The binder covers a mostly helical surface of a Co-chaperone DjlA N-terminal domain-containing protein from Lachnospiraceae, where hydrophobic side chains lie among charged residues and short stretches of loop. It is an antibody Fv, with chains called VH and VL. Numbering is sequential along each chain rather than by an antibody scheme. All structures and binding effects are computed predictions, not measurements.

Target sequence: MFEQDYIMRVIKEMVRMLLKLLFHIDTESPTAEVLKGAEQKETLESLLDMVDDGNINEAENRVWELVSEKSPDALEVALLFYSCLNDKTDDFLAEHDFQREEIKEGLDRLVSEYGLGSLASVFLEDI

Starting design: VH: QITLKESGPTLVKPTQTLTLTCTFSGFSMAKDDGGYSWIRQPPGKALEWLALILWDDTKLNNPSLKSRLTVTKDTSKNQVVLTMTNMDPVDTATYYCARSEYRLFLRYWGQGTLVTVSS VL: DIQMTQSPSSLSTSVGDRVTITCRASQGIAFLLAWYQQKPGKAPKLLIYEISKLFSGVASRFSGSGSGTDFTFTISSLQPEDVATYFCQQSGSANPTFGQGTKLEIK

Computed backbone of the complex, before any changes:
Amino acid sequence: MFEQDYIMRVIKEMVRMLLKLLFHIDTESPTAEVLKGAEQKETLESLLDMVDDGNINEAENRVWELVSEKSPDALEVALLFYSCLNDKTDDFLAEHDFQREEIKEGLDRLVSEYGLGSLASVFLEDI
Amino acid sequence: QITLKESGPTLVKPTQTLTLTCTFSGFSMAKDDGGYSWIRQPPGKALEWLALILWDDTKLNNPSLKSRLTVTKDTSKNQVVLTMTNMDPVDTATYYCARSEYRLFLRYWGQGTLVTVSS
Amino acid sequence: DIQMTQSPSSLSTSVGDRVTITCRASQGIAFLLAWYQQKPGKAPKLLIYEISKLFSGVASRFSGSGSGTDFTFTISSLQPEDVATYFCQQSGSANPTFGQGTKLEIK
């Protein structure tokens, strides 16, 4: 229980810091704009519908197709995808062949592919 | 029209503490969701980023200087303040404030202020 | 820290010529690259962000391209007002760094 709470907080802080620094999105702020483009909104909604239907691994595969070009729009969608996935319960994730640790692994890979390792770790020094 | 202006001493002795203020005009810092950076440029040399403060007081410092730097803001005065301790002649540079956009690029710059560190 | 290496360090050419400046990052930085123009005694001015996006009000003769670690800044037809020093900047790390600059002059 406490181990999953810690992993969940680490994931939350990684995503929050990157969205804040790179996109001026604060997932803790009620006034922050989350996504500005209609195409990005549609893409994220489709991915989250797949997650809600239980197709978590398939949705993650689609995210990795998007980020292959290393665009800023794909990164924003990927970060929001992992943020939403981290809001799911451990039971929901396990029921659909996924684990919370895989969210952290996906984020670590995303950060590495974009060359953002030092930026992502800045806030974690204080946890 | 958004403008930024640096103010503070132009001459500082070695070991003294430098305090620079950046005053913003043409917008309200209280309603802004941006970031504010300090950058310096030694004469004839490359730009060196020093520090960033975001709207929510999240701070980043140049890791090689982090023990010497403090950045704060006062939204009621539309100001950002840099404090740099233990000044040395190698710190002689033009100091700029800038408004950081998302993705950490620097959209609006002040005119800069030359700070000379000498006995 | 991510090192940014610009080439050439200086360039002298004629009005109307095509100018090309390159910037290499010591590791991949994805889309987090900007180009600035700095005239003597003035603050830098943002020209290009996210590798190739032209900042508002910047002349269309300026362009950027590249990916990974290798990036190029181009002036399609040099104008007299383009005499300046040009810098690349990465913002993919907690310590954004700048290239050493390329001083552009007219013959």

Each mutant is built on, and compared with, the best design so far, called the template.

The VL F31T mutant scores far below the starting template. VL F31, in CDR-L1, rests against target S71, P72, L75 and Y114, whereas the threonine mutant cannot be placed reliably on the target. A small, polar side chain probably cannot cover the surface that the ring spans.

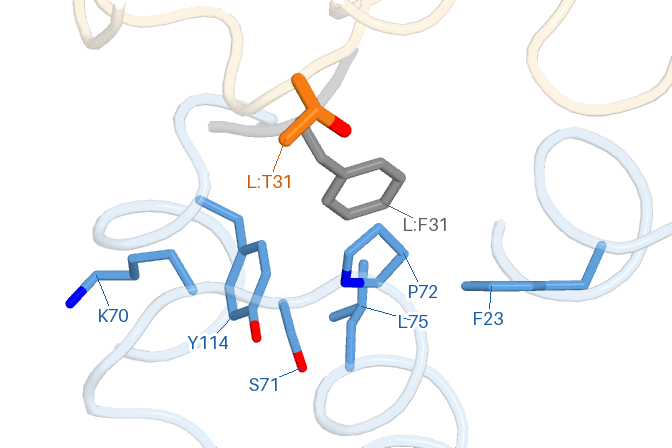
VL F31T near target S71, P72, L75 and Y114, with the old side chain gray, the new one orange and target residues blue. Only one of the repeated predictions is pictured each time, with dashes for its possible hydrogen bonds; the text follows the consensus of the predictions, so the two can differ.

VL S93K is expected to hurt binding. The CDR-L3 serine only grazes target S118 and L119, and the lysine mutant yields no dependable model of the complex. A long, charged side chain may be hard to accommodate here, though such light contacts leave the cause uncertain.

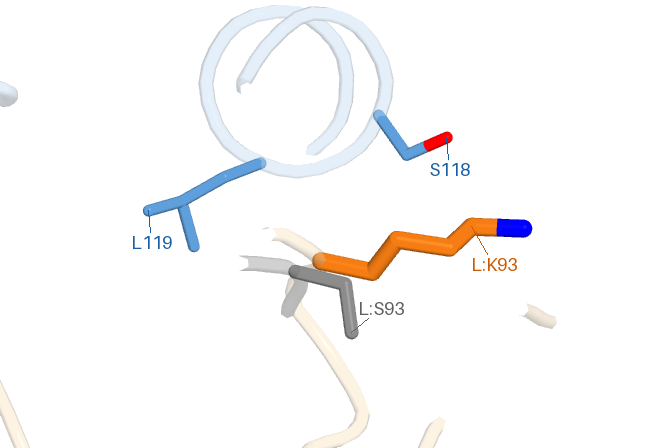
VL S93K beside target S118 and L119.

With VH E101Y, the mutant scores about level with the template, and the swap is not kept. Glutamate and tyrosine alike just brush target H24 from CDR-H3, so neither the charge nor the ring appears to contribute much.

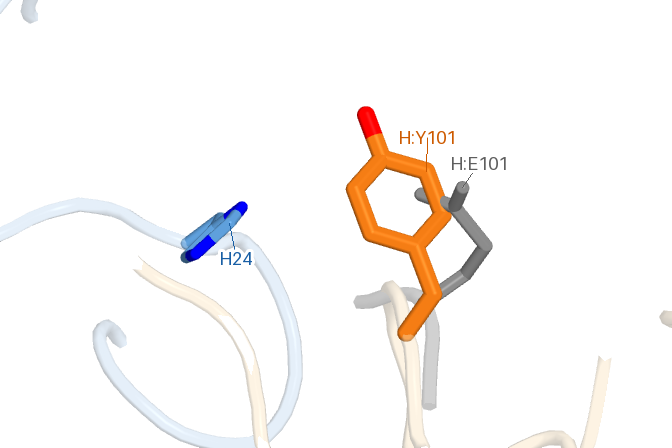
VH E101Y beside target H24.

VH T58E leaves predicted binding essentially unchanged. The CDR-H2 threonine touches target M17 and K20 and hydrogen-bonds to the latter. Glutamate instead forms salt bridges with target R16 and K20, but also approaches the like charge of target E13. The gains and costs plausibly cancel, and threonine stays.

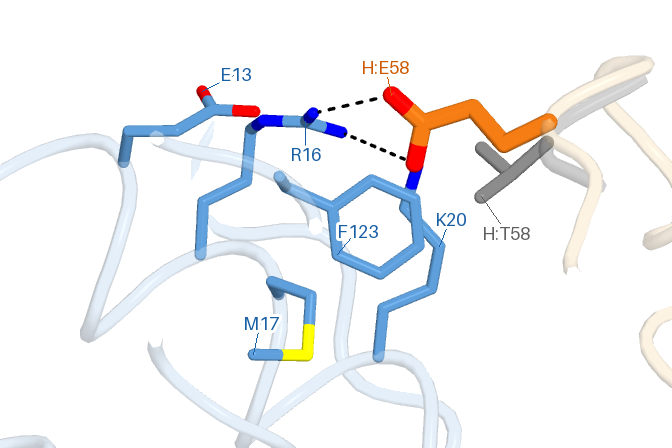
VH T58E among target E13, R16, M17 and K20.

At the same position, VH T58Y scores on a par with the template. Tyrosine trades the threonine's contacts for packing against target L21, while VH L60 loses touch with target V122. The position seems to tolerate quite different side chains, and the template is retained.

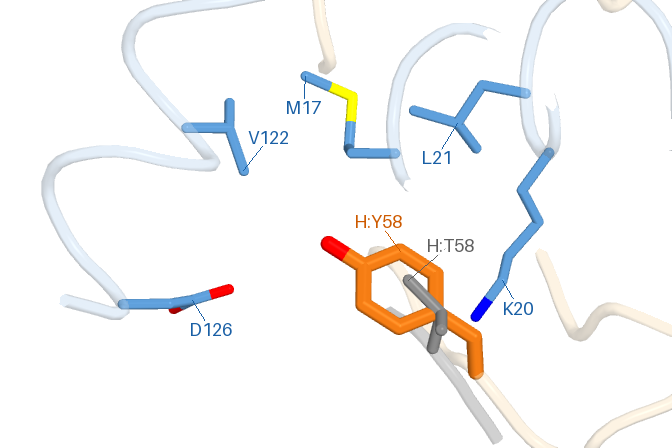
VH T58Y near target M17, K20, L21 and V122.

The VL G92F mutant is a far poorer predicted binder. The CDR-L3 glycine sits just within reach of target G115, L116 and L119, and with phenylalanine no convincing bound arrangement emerges. There is probably too little room for a ring.

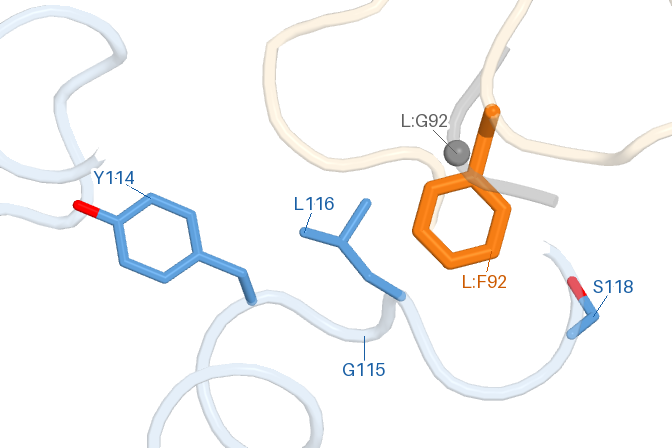
VL G92F near target Y114, G115, L116 and S118.

Together, VH L54R and VH L60Y are expected to hurt severely. Both CDR-H2 leucines lie against target L21, with VH L54 also meeting target K20 and VH L60 meeting target V122. The double mutant's position on the target is uncertain. Arginine would bring positive charge next to a lysine, and tyrosine might crowd a hydrophobic contact, but neither swap is tested alone.

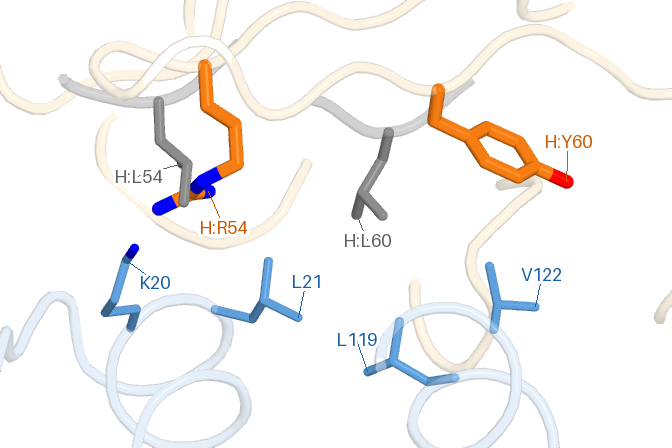
VH L54R and VH L60Y with target K20, L21, L119 and V122.

VL F31Y scores far above the template and is carried forward. The ring still lies against target P72, L75 and Y114, though no longer S71. Elsewhere, VH T58 and VH L60 reach target F123 and VL A30 reaches target K70, while VH R103 gives up hydrogen bonds to the backbone of target L21 and L22. The added hydroxyl has no evident hydrogen-bond partner. It may suit the partly polar surroundings or shift how the Fv sits, but the contacts do not fully explain so large a gain.

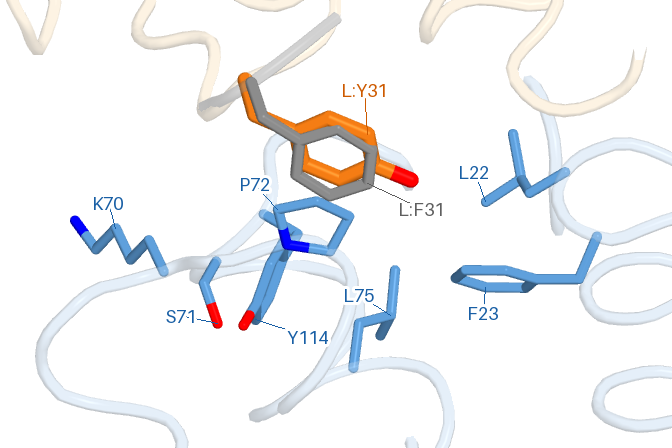
VL F31Y near target K70, S71, P72, L75 and Y114.

On this new template, VH R103L gives a much poorer predicted binder. The CDR-H3 arginine leans on target P72 and forms a salt bridge with target D73. Leucine keeps a backbone hydrogen bond to target L22 and packs against that residue, but makes neither of the other contacts. Losing the arginine's reach and charge likely outweighs small gains elsewhere, such as VL Y31 touching target S71.

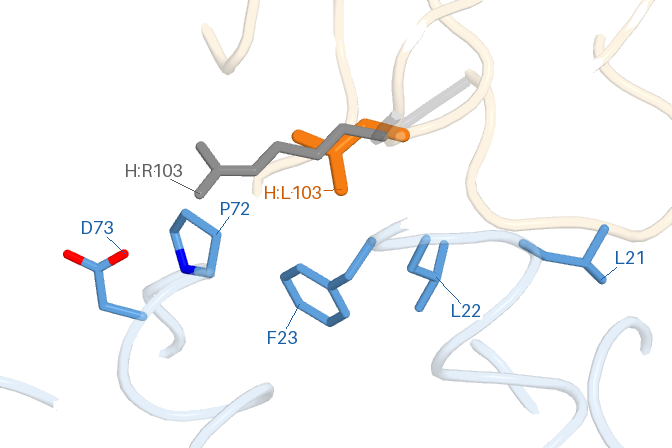
VH R103L with target L22, F23, P72 and D73.

The pairing of VH K31T with VL G92A is expected to help, and both swaps enter the template. Neither residue at VH 31, in CDR-H1, contacts the target consistently. VL A92 keeps the glycine's glancing contacts and adds one with target Y114, suggesting that a methyl group fits where a phenyl ring does not. VL Q27 and VH E101 gain backbone-involving hydrogen bonds to target G115 and H24, respectively, while VH L60 leaves target F123. The benefit cannot be assigned to either swap alone.

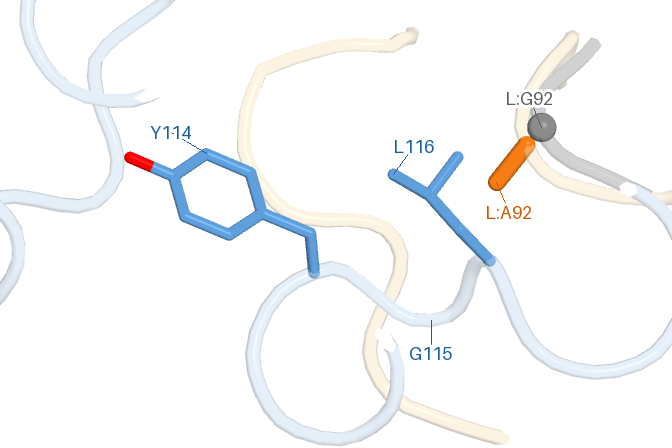
VL G92A beside target Y114, G115 and L116.

The VH L104V mutant is a better predicted binder and becomes the template. Leucine touches target L21, whereas the shorter valine has no lasting contact with the target. Nearby, VH Y102 now packs against and hydrogen-bonds to target E76, and VH L60 regains target F123. The hydrogen bonds from VH E101 to target H24 and from VH R103 to target L22 disappear, as does the contact of VL A30 with target K70. The benefit is presumably indirect, with the branched valine letting CDR-H3 settle differently.

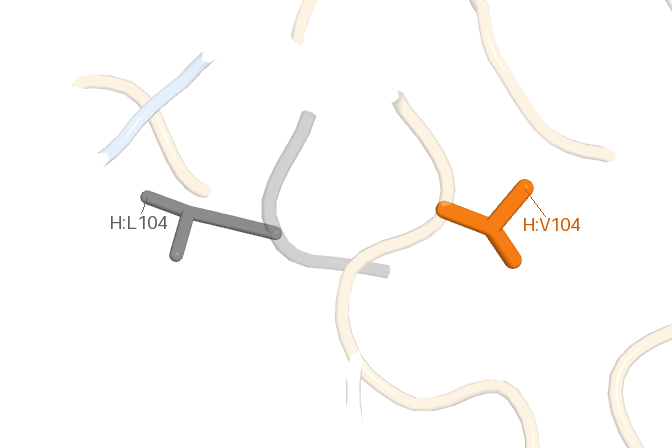
VH L104V, with the previous binder superimposed on the new pose and no target residue near enough to be drawn.

The reversion VL Y31F scores below the template. Both rings contact target S71, P72, L75 and Y114, but with phenylalanine VH Y102 loses target E76 and VH R103 loses target P72. This agrees with the earlier preference for tyrosine and suggests that the hydroxyl influences the seating of neighbouring loops.

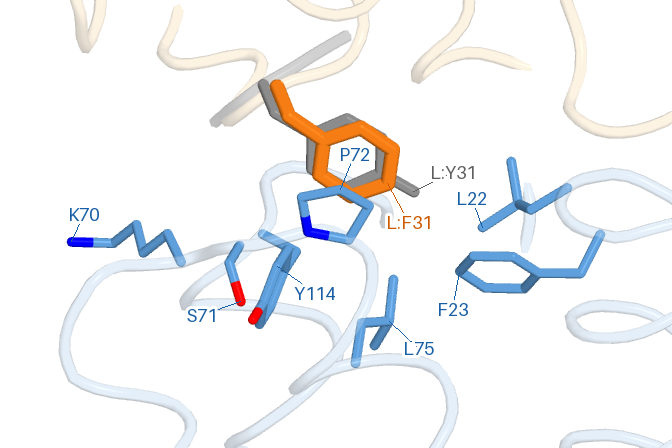
VL Y31F near target S71, P72, L75 and Y114.

Combining VL A30Y with VL Y31W is expected to hurt greatly. VL Y30 keeps the alanine's contact with target Y114, adds target G115 and hydrogen-bonds to the backbone of target E113. VL W31 retains target P72, L75 and Y114 but not S71. Contacts also shift across the interface, where VH D33 loses its hydrogen bond to target H24 and VH L54 leaves target L21, although VH W55 and VH D56 gain partners. The added bulk may tilt the Fv, but the share of each swap is unknown.

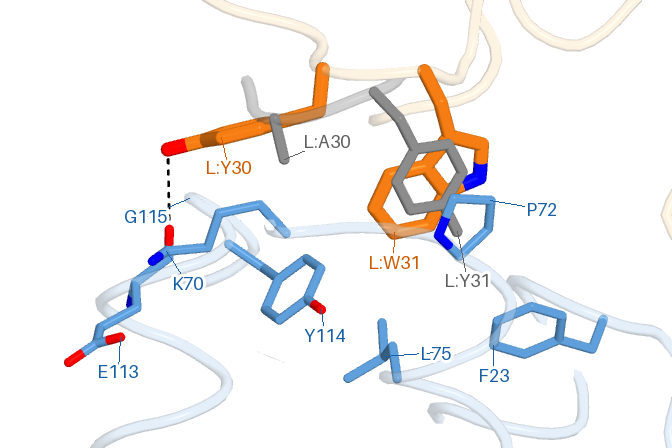
VL A30Y and VL Y31W with target P72, L75, E113, Y114 and G115.

VH E101H makes a poorer predicted binder. Glutamate only skims target H24, while the histidine mutant forms a backbone hydrogen bond to it. However, VH Y102 no longer packs against target E76, nor VL A94 against target V122. These losses may outweigh the new bond. Removal of the charge alone is an unconvincing explanation, since tyrosine has little effect here on the starting template.

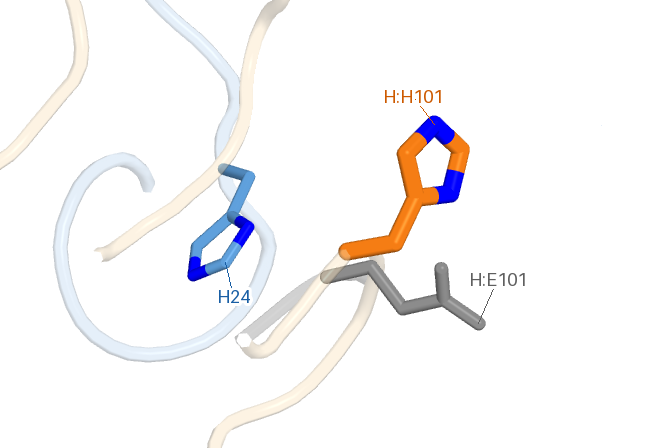
VH E101H beside target H24.

The best design overall carries VH K31T, VH L104V, VL F31Y and VL G92A. It is a far better predicted binder than the starting design, and its interface is modelled with confidence.

Final design: VH: QITLKESGPTLVKPTQTLTLTCTFSGFSMATDDGGYSWIRQPPGKALEWLALILWDDTKLNNPSLKSRLTVTKDTSKNQVVLTMTNMDPVDTATYYCARSEYRVFLRYWGQGTLVTVSS VL: DIQMTQSPSSLSTSVGDRVTITCRASQGIAYLLAWYQQKPGKAPKLLIYEISKLFSGVASRFSGSGSGTDFTFTISSLQPEDVATYFCQQSASANPTFGQGTKLEIK

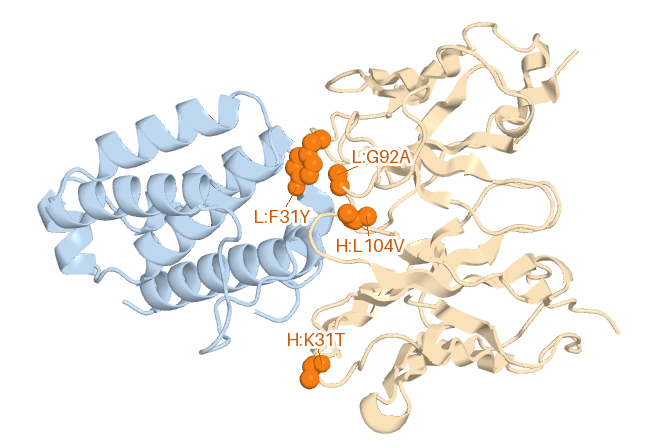
The final complex, with the target pale blue, the binder pale orange and side chains that differ from the start as orange spheres.

Against this target, the predictions favor an aromatic ring at VL 31, preferably tyrosine, lying across target P72, L75 and Y114. They also favor arginine over leucine at VH 103, where a long, positive side chain reaches target P72 and D73. Valine is preferred to leucine at VH 104, and accompanies the engagement of target E76 by VH Y102. In CDR-H2, the modelled interface rests on hydrophobic VH L54, W55 and L60 against target K20, L21, H24, V122 and F123, with acidic VH D56 paired to target K20. VH 58 is permissive, whereas VL 92 is best kept small.

The predictions disfavor threonine at VL 31, a bulky ring at VL 92, lysine at VL 93 and histidine at VH 101. They likewise argue against enlarging VL 30 and VL 31 together, or replacing the leucines at VH 54 and VH 60 with arginine and tyrosine. A new local contact does not by itself signal better predicted binding, so each swap is best judged across the whole interface.